# An antibody Fv against a DUF5776 domain-containing protein from Intestinibacter bartlettii

Target sequence: MDMARCMNKRAFANFIMRKIIHNVKFHSSPDFGKTSVIGIAKAGKIFTIVDFVKRDGTDMYRLKSGVYITASKRYVVDFWA

Starting Fv, with each chain numbered sequentially (H: marks heavy-chain residues, L: light-chain residues, and target residues have no prefix): VH: QVQLVQSGAEVKKPGSSVKVSCKASGGSLGGSFLSWVRQAPGQGLEWMGWILPGDDFTNYAQKFQGRVIITADESSNTAYMELNSLKSEDTAVYYCAKNIYKSKKTGRGYLTTSTEIWGQGTMVTVSS VL: DIVLTQTPLSLPVSLGDQASISCRSSQSLLDDDGDTFLHWYLQKPGQSPKLLIYKVSNRASGVPDRFSGSGSGTDFTLKISRVEAEDLGVYFCSQSKDNDSITFGAGTKLELK

Here is the predicted structure of the unmutated complex.
Amino acid sequence: MDMARCMNKRAFANFIMRKIIHNVKFHSSPDFGKTSVIGIAKAGKIFTIVDFVKRDGTDMYRLKSGVYITASKRYVVDFWA
Amino acid sequence: QVQLVQSGAEVKKPGSSVKVSCKASGGSLGGSFLSWVRQAPGQGLEWMGWILPGDDFTNYAQKFQGRVIITADESSNTAYMELNSLKSEDTAVYYCAKNIYKSKKTGRGYLTTSTEIWGQGTMVTVSS
Amino acid sequence: DIVLTQTPLSLPVSLGDQASISCRSSQSLLDDDGDTFLHWYLQKPGQSPKLLIYKVSNRASGVPDRFSGSGSGTDFTLKISRVEAEDLGVYFCSQSKDNDSITFGAGTKLELK
């Protein structure tokens, strides 16, 4: 595990919200492979990030529930309430 | 092993409400959807909704919109389903269910297997 | 809502028989990313349902390899290669394509002749 990519989880997560703008997949692990796909996150949903996982390619967010979604800005944007 | 233990059977009058609990033990309530499904006597299965515990992500079947509220309390590791404005046709066994994912890191990614754990069911009887 | 039609509704068998149960969806369950959220459950009398197969063909943990799932689009099949007494009960197909309209088939009762 690359611990440097898991940044200070608690300080990071409390103020970062994101909005899904195109449907994406929920993943059970920080992986885009088919076996990790557990469902669909619909556009319009807003969530709080608790962790950011750097990858070779598109990065992923971990949600408070412990599931993962893409960090791609094409699908998920900053949200300020 | 993760287990889901539900609250006991209830007898209710029409027009009242019921709140069924679903407590997880041996593991966290998070990490997956938690769903509520009911089954009227001698009938098939009917999905009511799901929640991602820890997030504000809930989803309800259209039939139950406005009557059902699904919540989760992470501190007590317990999910709840509240059904309002009860009618006799709401007489059913109510189940909670959740997926358990086991992911094994490989050299390039993950292999994930799934199982699903169901609570024992809660009989709710609605009669005058 | 996506309607799932199971056939047959009752399937009498002898132990050791091969059994086949069909589930037809009112619309395609294939999404834009090539995922198909079609699942199979078994419910024995007095018990909670148990997941057998998820996403068409993946056996859940602990499910014997005599159970297999196949199909695509709108047509799906569950097969049991050699029916055992513990396999008797009601089988349901289920779809979760959009997460907000999850539905079940009416069930197929697998029972002894």

Every structure and every effect on binding described here is a computer prediction, with nothing measured.

## CDR-H1, CDR-H3 and the light-chain loops

Round 1 combines H:Tyr101Phe, H:Leu111Thr and L:Lys97Tyr, and ranks lower than the starting design, which remains the reference. H:Phe101 lacks the tyrosine hydroxyl but still lies against Ser28 and Ile38. The other two positions only graze Thr35 and Ile40, respectively, both before and after. Nearby, L:Asp98 gains a salt bridge with Lys42, while L:Asp33 stops packing against Lys25. These small shifts do not reveal which change is responsible.

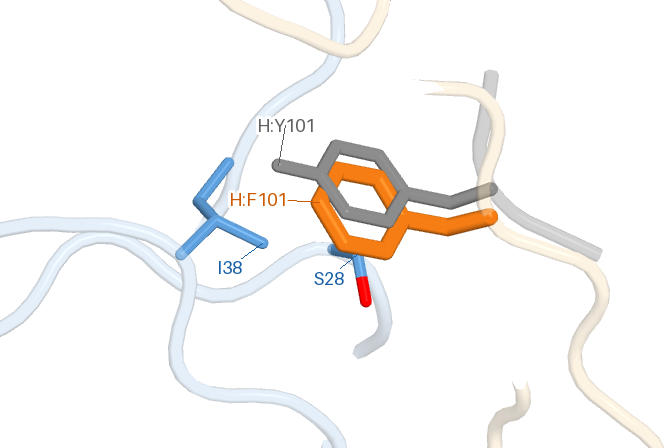
H:Tyr101Phe beside Ser28 and Ile38, with the old side chain in gray, the new one in orange and target residues in blue. Only one of the repeated predictions is pictured each time, with dashes for its possible hydrogen bonds; the text counts only contacts that most of the models share.

Round 2 makes H:Phe33Ile, H:Thr112Leu and L:Phe37Glu, and the modelled interface deteriorates sharply. The variant cannot be placed on the target with confidence, so only the old contacts can be described. H:Phe33 covers Phe26, Ile38 and Gly39; H:Thr112 rests on Thr35 with a backbone hydrogen bond; and L:Phe37 meets Val37. Losing two rings and putting a charge beside a valine could plausibly undo the fit, but the changes cannot be judged separately. All are dropped.

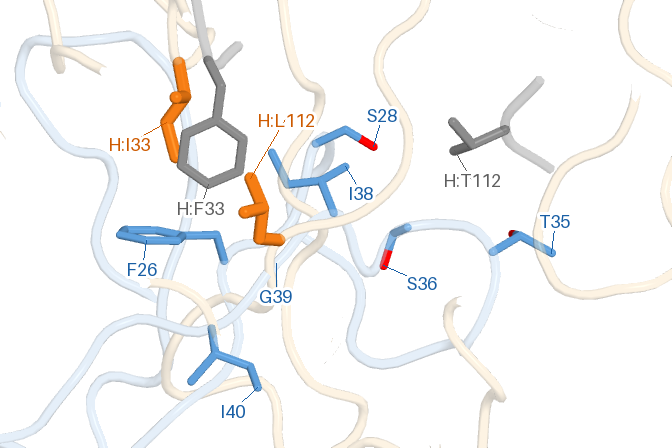
H:Thr112Leu and H:Phe33Ile laid onto the earlier design's pose, near Phe26, Thr35, Ile38 and Gly39.

In round 3, H:Gly30Ser, H:Phe33His and L:Asp31Tyr are together expected to hurt. Position H:30 stays at the fringe of Ser65. The smaller, more polar H:His33 only brushes Ile38, giving up the phenylalanine's hold on Phe26 and Gly39. L:Tyr31 packs against Lys25 and Ile40 but forfeits the aspartate's salt bridge with Lys25, and L:Asp33 again loses its packing there. Either the poorer hydrophobic cover or the missing charge pair could be the cause. The starting design is still the reference.

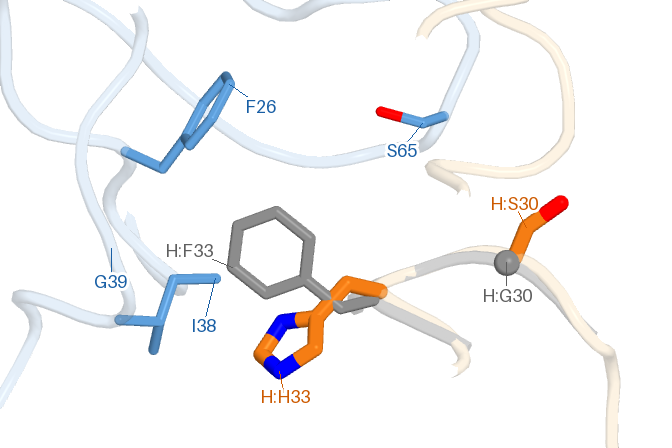
H:Phe33His and H:Gly30Ser with Phe26, Ile38, Gly39 and Ser65.

Round 4 tests H:Gly109Asp alone, and it is predicted to be advantageous. The contacts do not explain why. In CDR-H3, the glycine just reaches Asp31, and the aspartate has no consistent partner in this model. H:Phe33 also loses its packing on Ile38, L:Asp33 its packing on Lys25, and L:Asp35 its salt bridge with Lys25. Replacing a glycine restricts the backbone and might steady the loop, though that is conjecture. This variant becomes the reference.

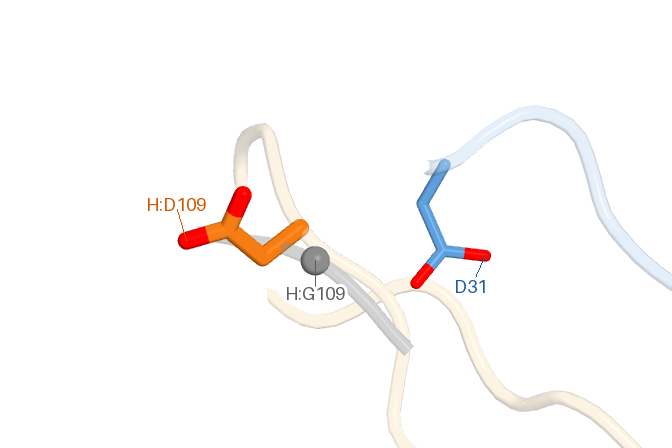
H:Gly109Asp near Asp31 of the target.

## The heavy chain around Lys45 and Thr35

H:Phe57Asp, in round 5, is predicted to boost binding. In the reference, this CDR-H2 phenylalanine leans only on Lys45. The aspartate keeps that contact, reaches Phe47 and forms a salt bridge with Lys45, which suggests that pairing with the lysine's charge is worth more than covering its aliphatic stem. Elsewhere, H:Asp55 gains packing on Lys64 and H:Leu111 on Thr35, L:Asp35 recovers its bridge to Lys25, and H:Thr112 loses touch with Ser36. The new reference carries both H:Asp57 and H:Asp109.

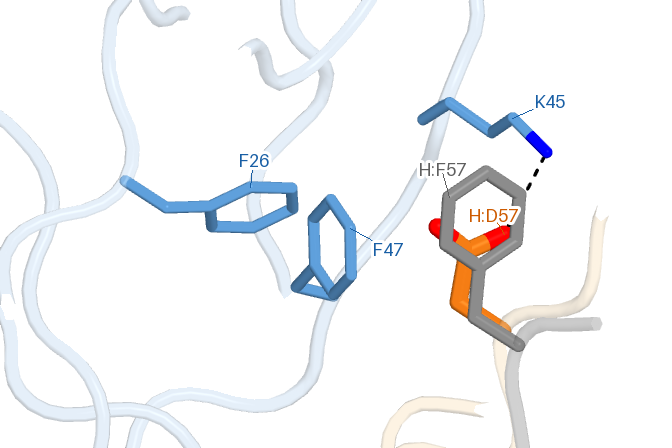
H:Phe57Asp among Phe26, Lys45 and Phe47.

Round 6 introduces H:Leu111Tyr, which is predicted to be tolerated, with essentially no change in rank. Leucine and tyrosine both rest on Thr35, and the ring finds no further partner. The neighbouring H:Thr112 loses its hydrogen bond to Ser29, apparently at little net cost. The reference keeps leucine.

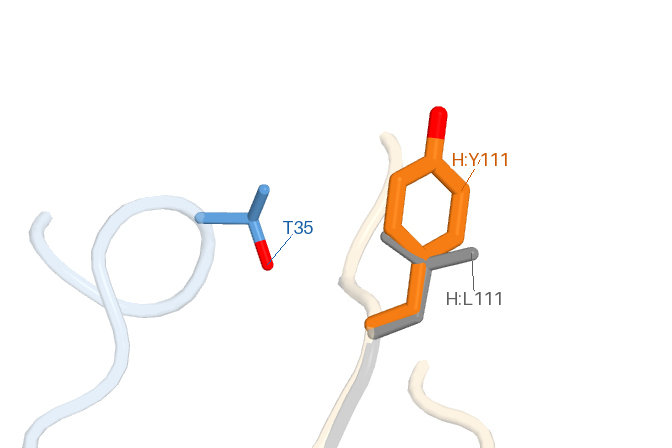
H:Leu111Tyr next to Thr35.

With H:Asp57Leu, round 7 ranks lower. Leucine retains the packing on Lys45 and Phe47 and adds Phe26, but cannot form the salt bridge. Both phenylalanine and leucine have now fared worse than aspartate here, so the charge pair with Lys45 seems to outweigh extra hydrophobic contact, even beside two aromatic target residues. H:Asp57 stays.

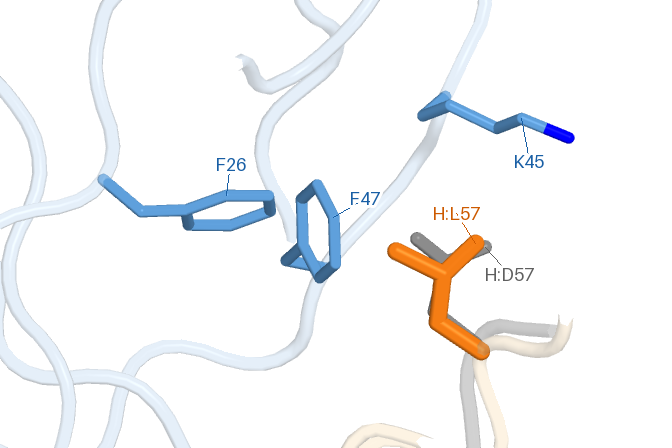
H:Asp57Leu with Phe26, Lys45 and Phe47.

Round 8 tries H:Thr112Tyr, a change predicted to be damaging. Threonine hydrogen-bonds to Ser29 and makes a backbone hydrogen bond with Thr35. Tyrosine still packs on Thr35 but gives up both bonds, reaching Asp31 with a new one. Further along the loop, H:Arg108 loses its backbone hydrogen bond to Arg55, and H:Asp109 leaves the like-charged Asp31, which it touches in the current reference. The bulky ring probably disturbs the way CDR-H3 sits, and threonine is retained.

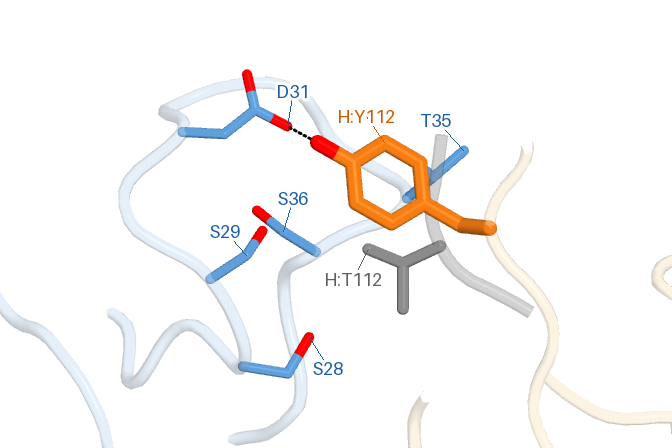
H:Thr112Tyr amid Ser28, Ser29, Asp31, Thr35 and Ser36.

## The hydrophobic patch around Phe26

In round 9, H:Phe33Trp is predicted to diminish binding. Tryptophan keeps Phe26 and Ile38 but no longer lies over Gly39. H:Thr112 gains a hydrogen bond to Ser28 and L:Phe37 gains packing on Ile40, without making up the difference. A target glycine lets a flat ring come close to the backbone, and the larger indole may fit that space less well. The reference keeps phenylalanine.

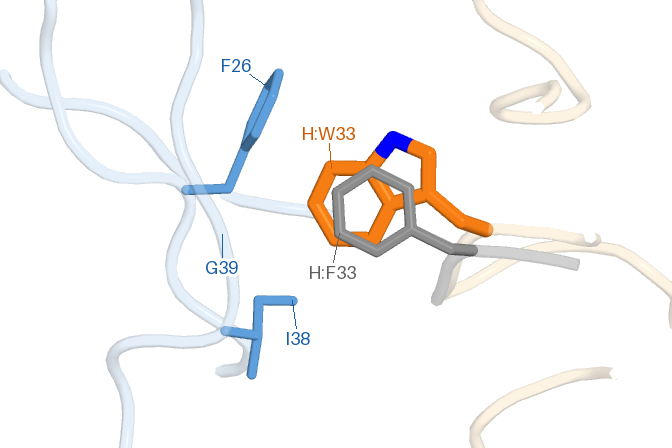
H:Phe33Trp against Phe26, Ile38 and Gly39.

Round 10 makes H:Leu52Tyr, and the variant ranks far lower. The CDR-H2 leucine nestles among Phe26, Ser65 and Val67, whereas with tyrosine the model finds no reliable arrangement of the complex. A longer, rigid side chain with a polar tip likely cannot be accommodated in this mostly nonpolar spot. Because the change is made alone, it marks H:52 as a sensitive position, and leucine stays.

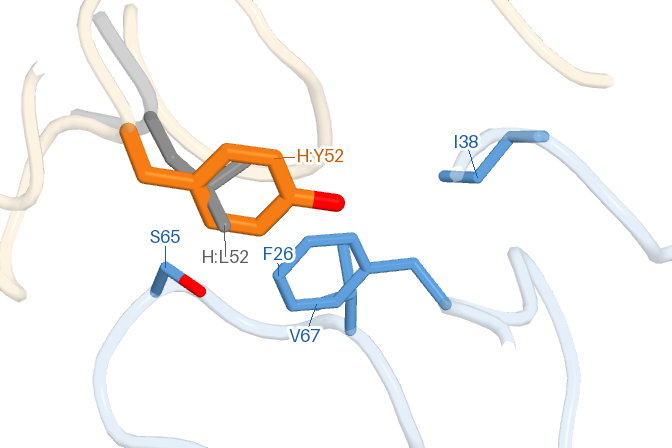
H:Leu52Tyr with Phe26, Ile38, Ser65 and Val67.

## The light chain near Lys42 and Val37

L:Asp98Tyr, in round 11, leaves the ranking about where it is. The CDR-L3 aspartate makes only glancing contact with Lys42 in the reference, and tyrosine makes no lasting contact with the target. There seems to be little here for the change to disturb, and it is not carried forward.

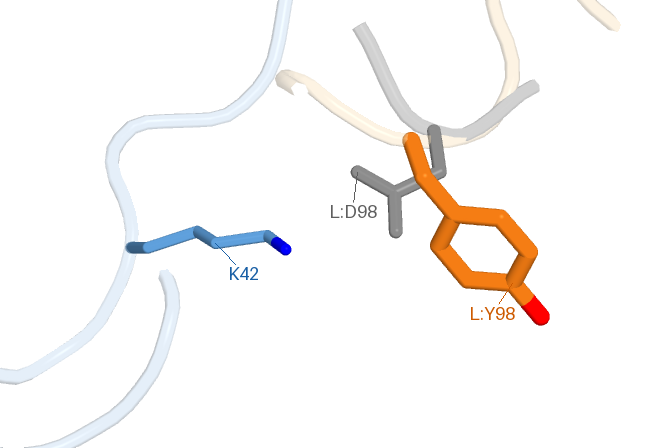
L:Asp98Tyr near Lys42.

Round 12 removes a CDR-L1 side chain with L:Phe37Gly, and this is predicted to be tolerated, ranking about level with the reference. The packing on Val37 disappears. In CDR-H3, H:Thr112 gains contact with Ser36, H:Tyr110 loses its backbone hydrogen bond to Asp31, and H:Asp109 loses both its contact with Asp31 and a salt bridge it has been making with Arg55. The ring looks dispensable in this setting, so its loss alone is an unlikely explanation for round 2, though glutamate there could still be harmful. The reference is unchanged.

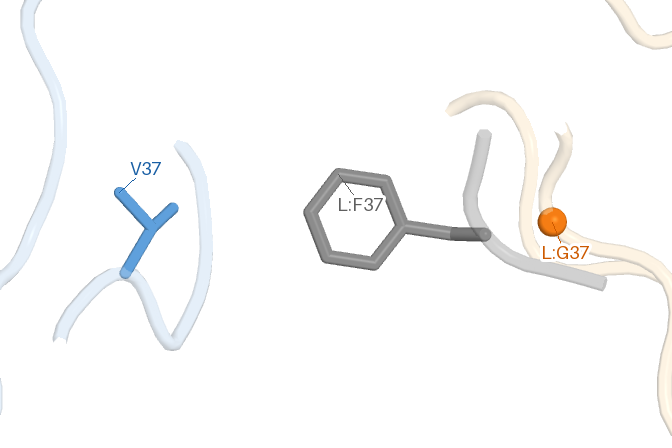
L:Phe37Gly beside Val37.

## The heavy chain near Pro30 and Ser65

In round 13, H:Tyr110Phe is expected neither to help nor to hurt. Both rings lie along Ser29, Pro30 and Asp31 with a backbone hydrogen bond to Asp31, and the phenylalanine variant adds one to Thr35. The ring and backbone appear to do the work, with little need for the hydroxyl. Tyrosine is kept.

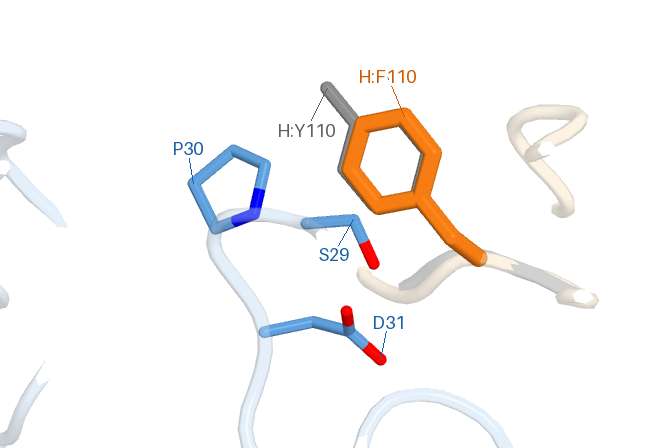
H:Tyr110Phe along Ser29, Pro30 and Asp31.

Round 14 brings H:Gly54His, and the modelled interface is about as good as before. Like the glycine, histidine only skims Lys64 and Ser65. This CDR-H2 position seems to have room for a side chain without gaining from this one, so glycine remains.

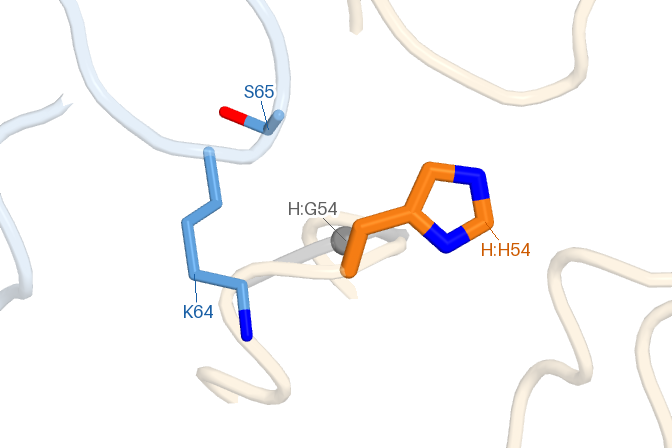
H:Gly54His near Lys64 and Ser65.

## Around Lys25, Ile40 and Val67

Round 15 combines H:Ser32Gly, L:Asp35Phe and L:Asn99Gly, and the modelled interface improves. Position H:32 stays marginal to Val67. L:Asp35 has salt bridges with Lys25 and Lys34, which phenylalanine exchanges for packing on both lysines and Val37. L:Gly99 only grazes Ile40, surrendering the asparagine's packing on Gly39 and Ile40 and its hydrogen bond to the Ile40 backbone. Meanwhile, L:Phe37 gains Lys25, and H:Thr112 gains a hydrogen bond to Ser28.

Covering the lysine stems may be useful while L:Asp31 and L:Asp33 still pair with the charge of Lys25. The glycines could also let their loops settle differently, however, and no change is tested alone. All three are carried forward.

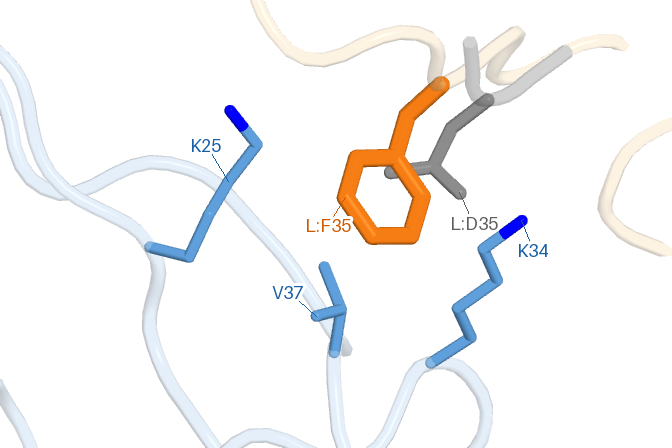
L:Asp35Phe with Lys25, Lys34 and Val37.

## The resulting Fv

The round 15 variant is the best design overall. It carries H:Ser32Gly, H:Phe57Asp, H:Gly109Asp, L:Asp35Phe and L:Asn99Gly, ranks far higher than the start and has a confidently predicted interface.

Final sequence: VH: QVQLVQSGAEVKKPGSSVKVSCKASGGSLGGGFLSWVRQAPGQGLEWMGWILPGDDDTNYAQKFQGRVIITADESSNTAYMELNSLKSEDTAVYYCAKNIYKSKKTGRDYLTTSTEIWGQGTMVTVSS VL: DIVLTQTPLSLPVSLGDQASISCRSSQSLLDDDGFTFLHWYLQKPGQSPKLLIYKVSNRASGVPDRFSGSGSGTDFTLKISRVEAEDLGVYFCSQSKDGDSITFGAGTKLELK

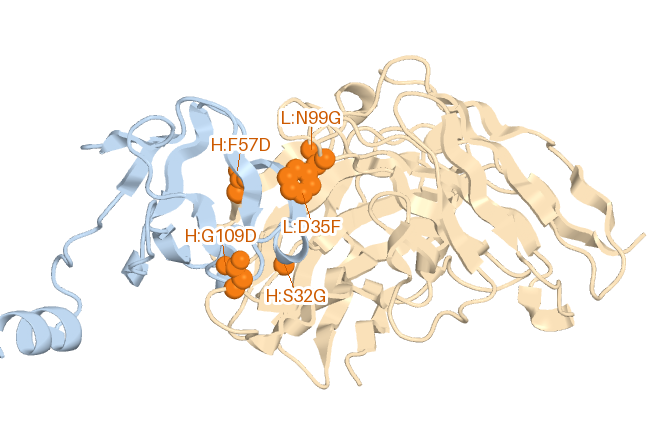
The whole final complex, with the target in pale blue, the binder in pale orange and side chains that differ from the start as orange spheres.

## What this target wants from a binder

The predictions favor closely fitted hydrophobic side chains around Phe26: leucine at H:52, which also meets Ser65 and Val67, and phenylalanine at H:33, over Ile38 and Gly39. Enlarging them to tyrosine and tryptophan, respectively, is best avoided, especially at H:52.

Around this core, the models favor acidic partners for the target's lysines. The clearest case is aspartate at H:57 facing Lys45, where phenylalanine and leucine both rank lower. The final model also pairs L:Asp31 and L:Asp33 with Lys25 and L:Asp100 with Lys42, and uses H:Asp55 and L:Lys55 to hydrogen-bond to the target backbone, though none of these is tested singly. Phenylalanine at L:35, against Lys25, Lys34 and Val37, is supported only in company with glycines at H:32 and L:99.

In CDR-H3, the predictions favor the small, hydrogen-bonding threonine at H:112 over a bulky tyrosine, and accept either tyrosine or phenylalanine at H:110 along Pro30. Aspartate is preferred to glycine at H:109, where it eventually pairs with Arg55, although the reason for its advantage is uncertain. Adding rings at H:54, H:111 or L:98 brings no predicted gain.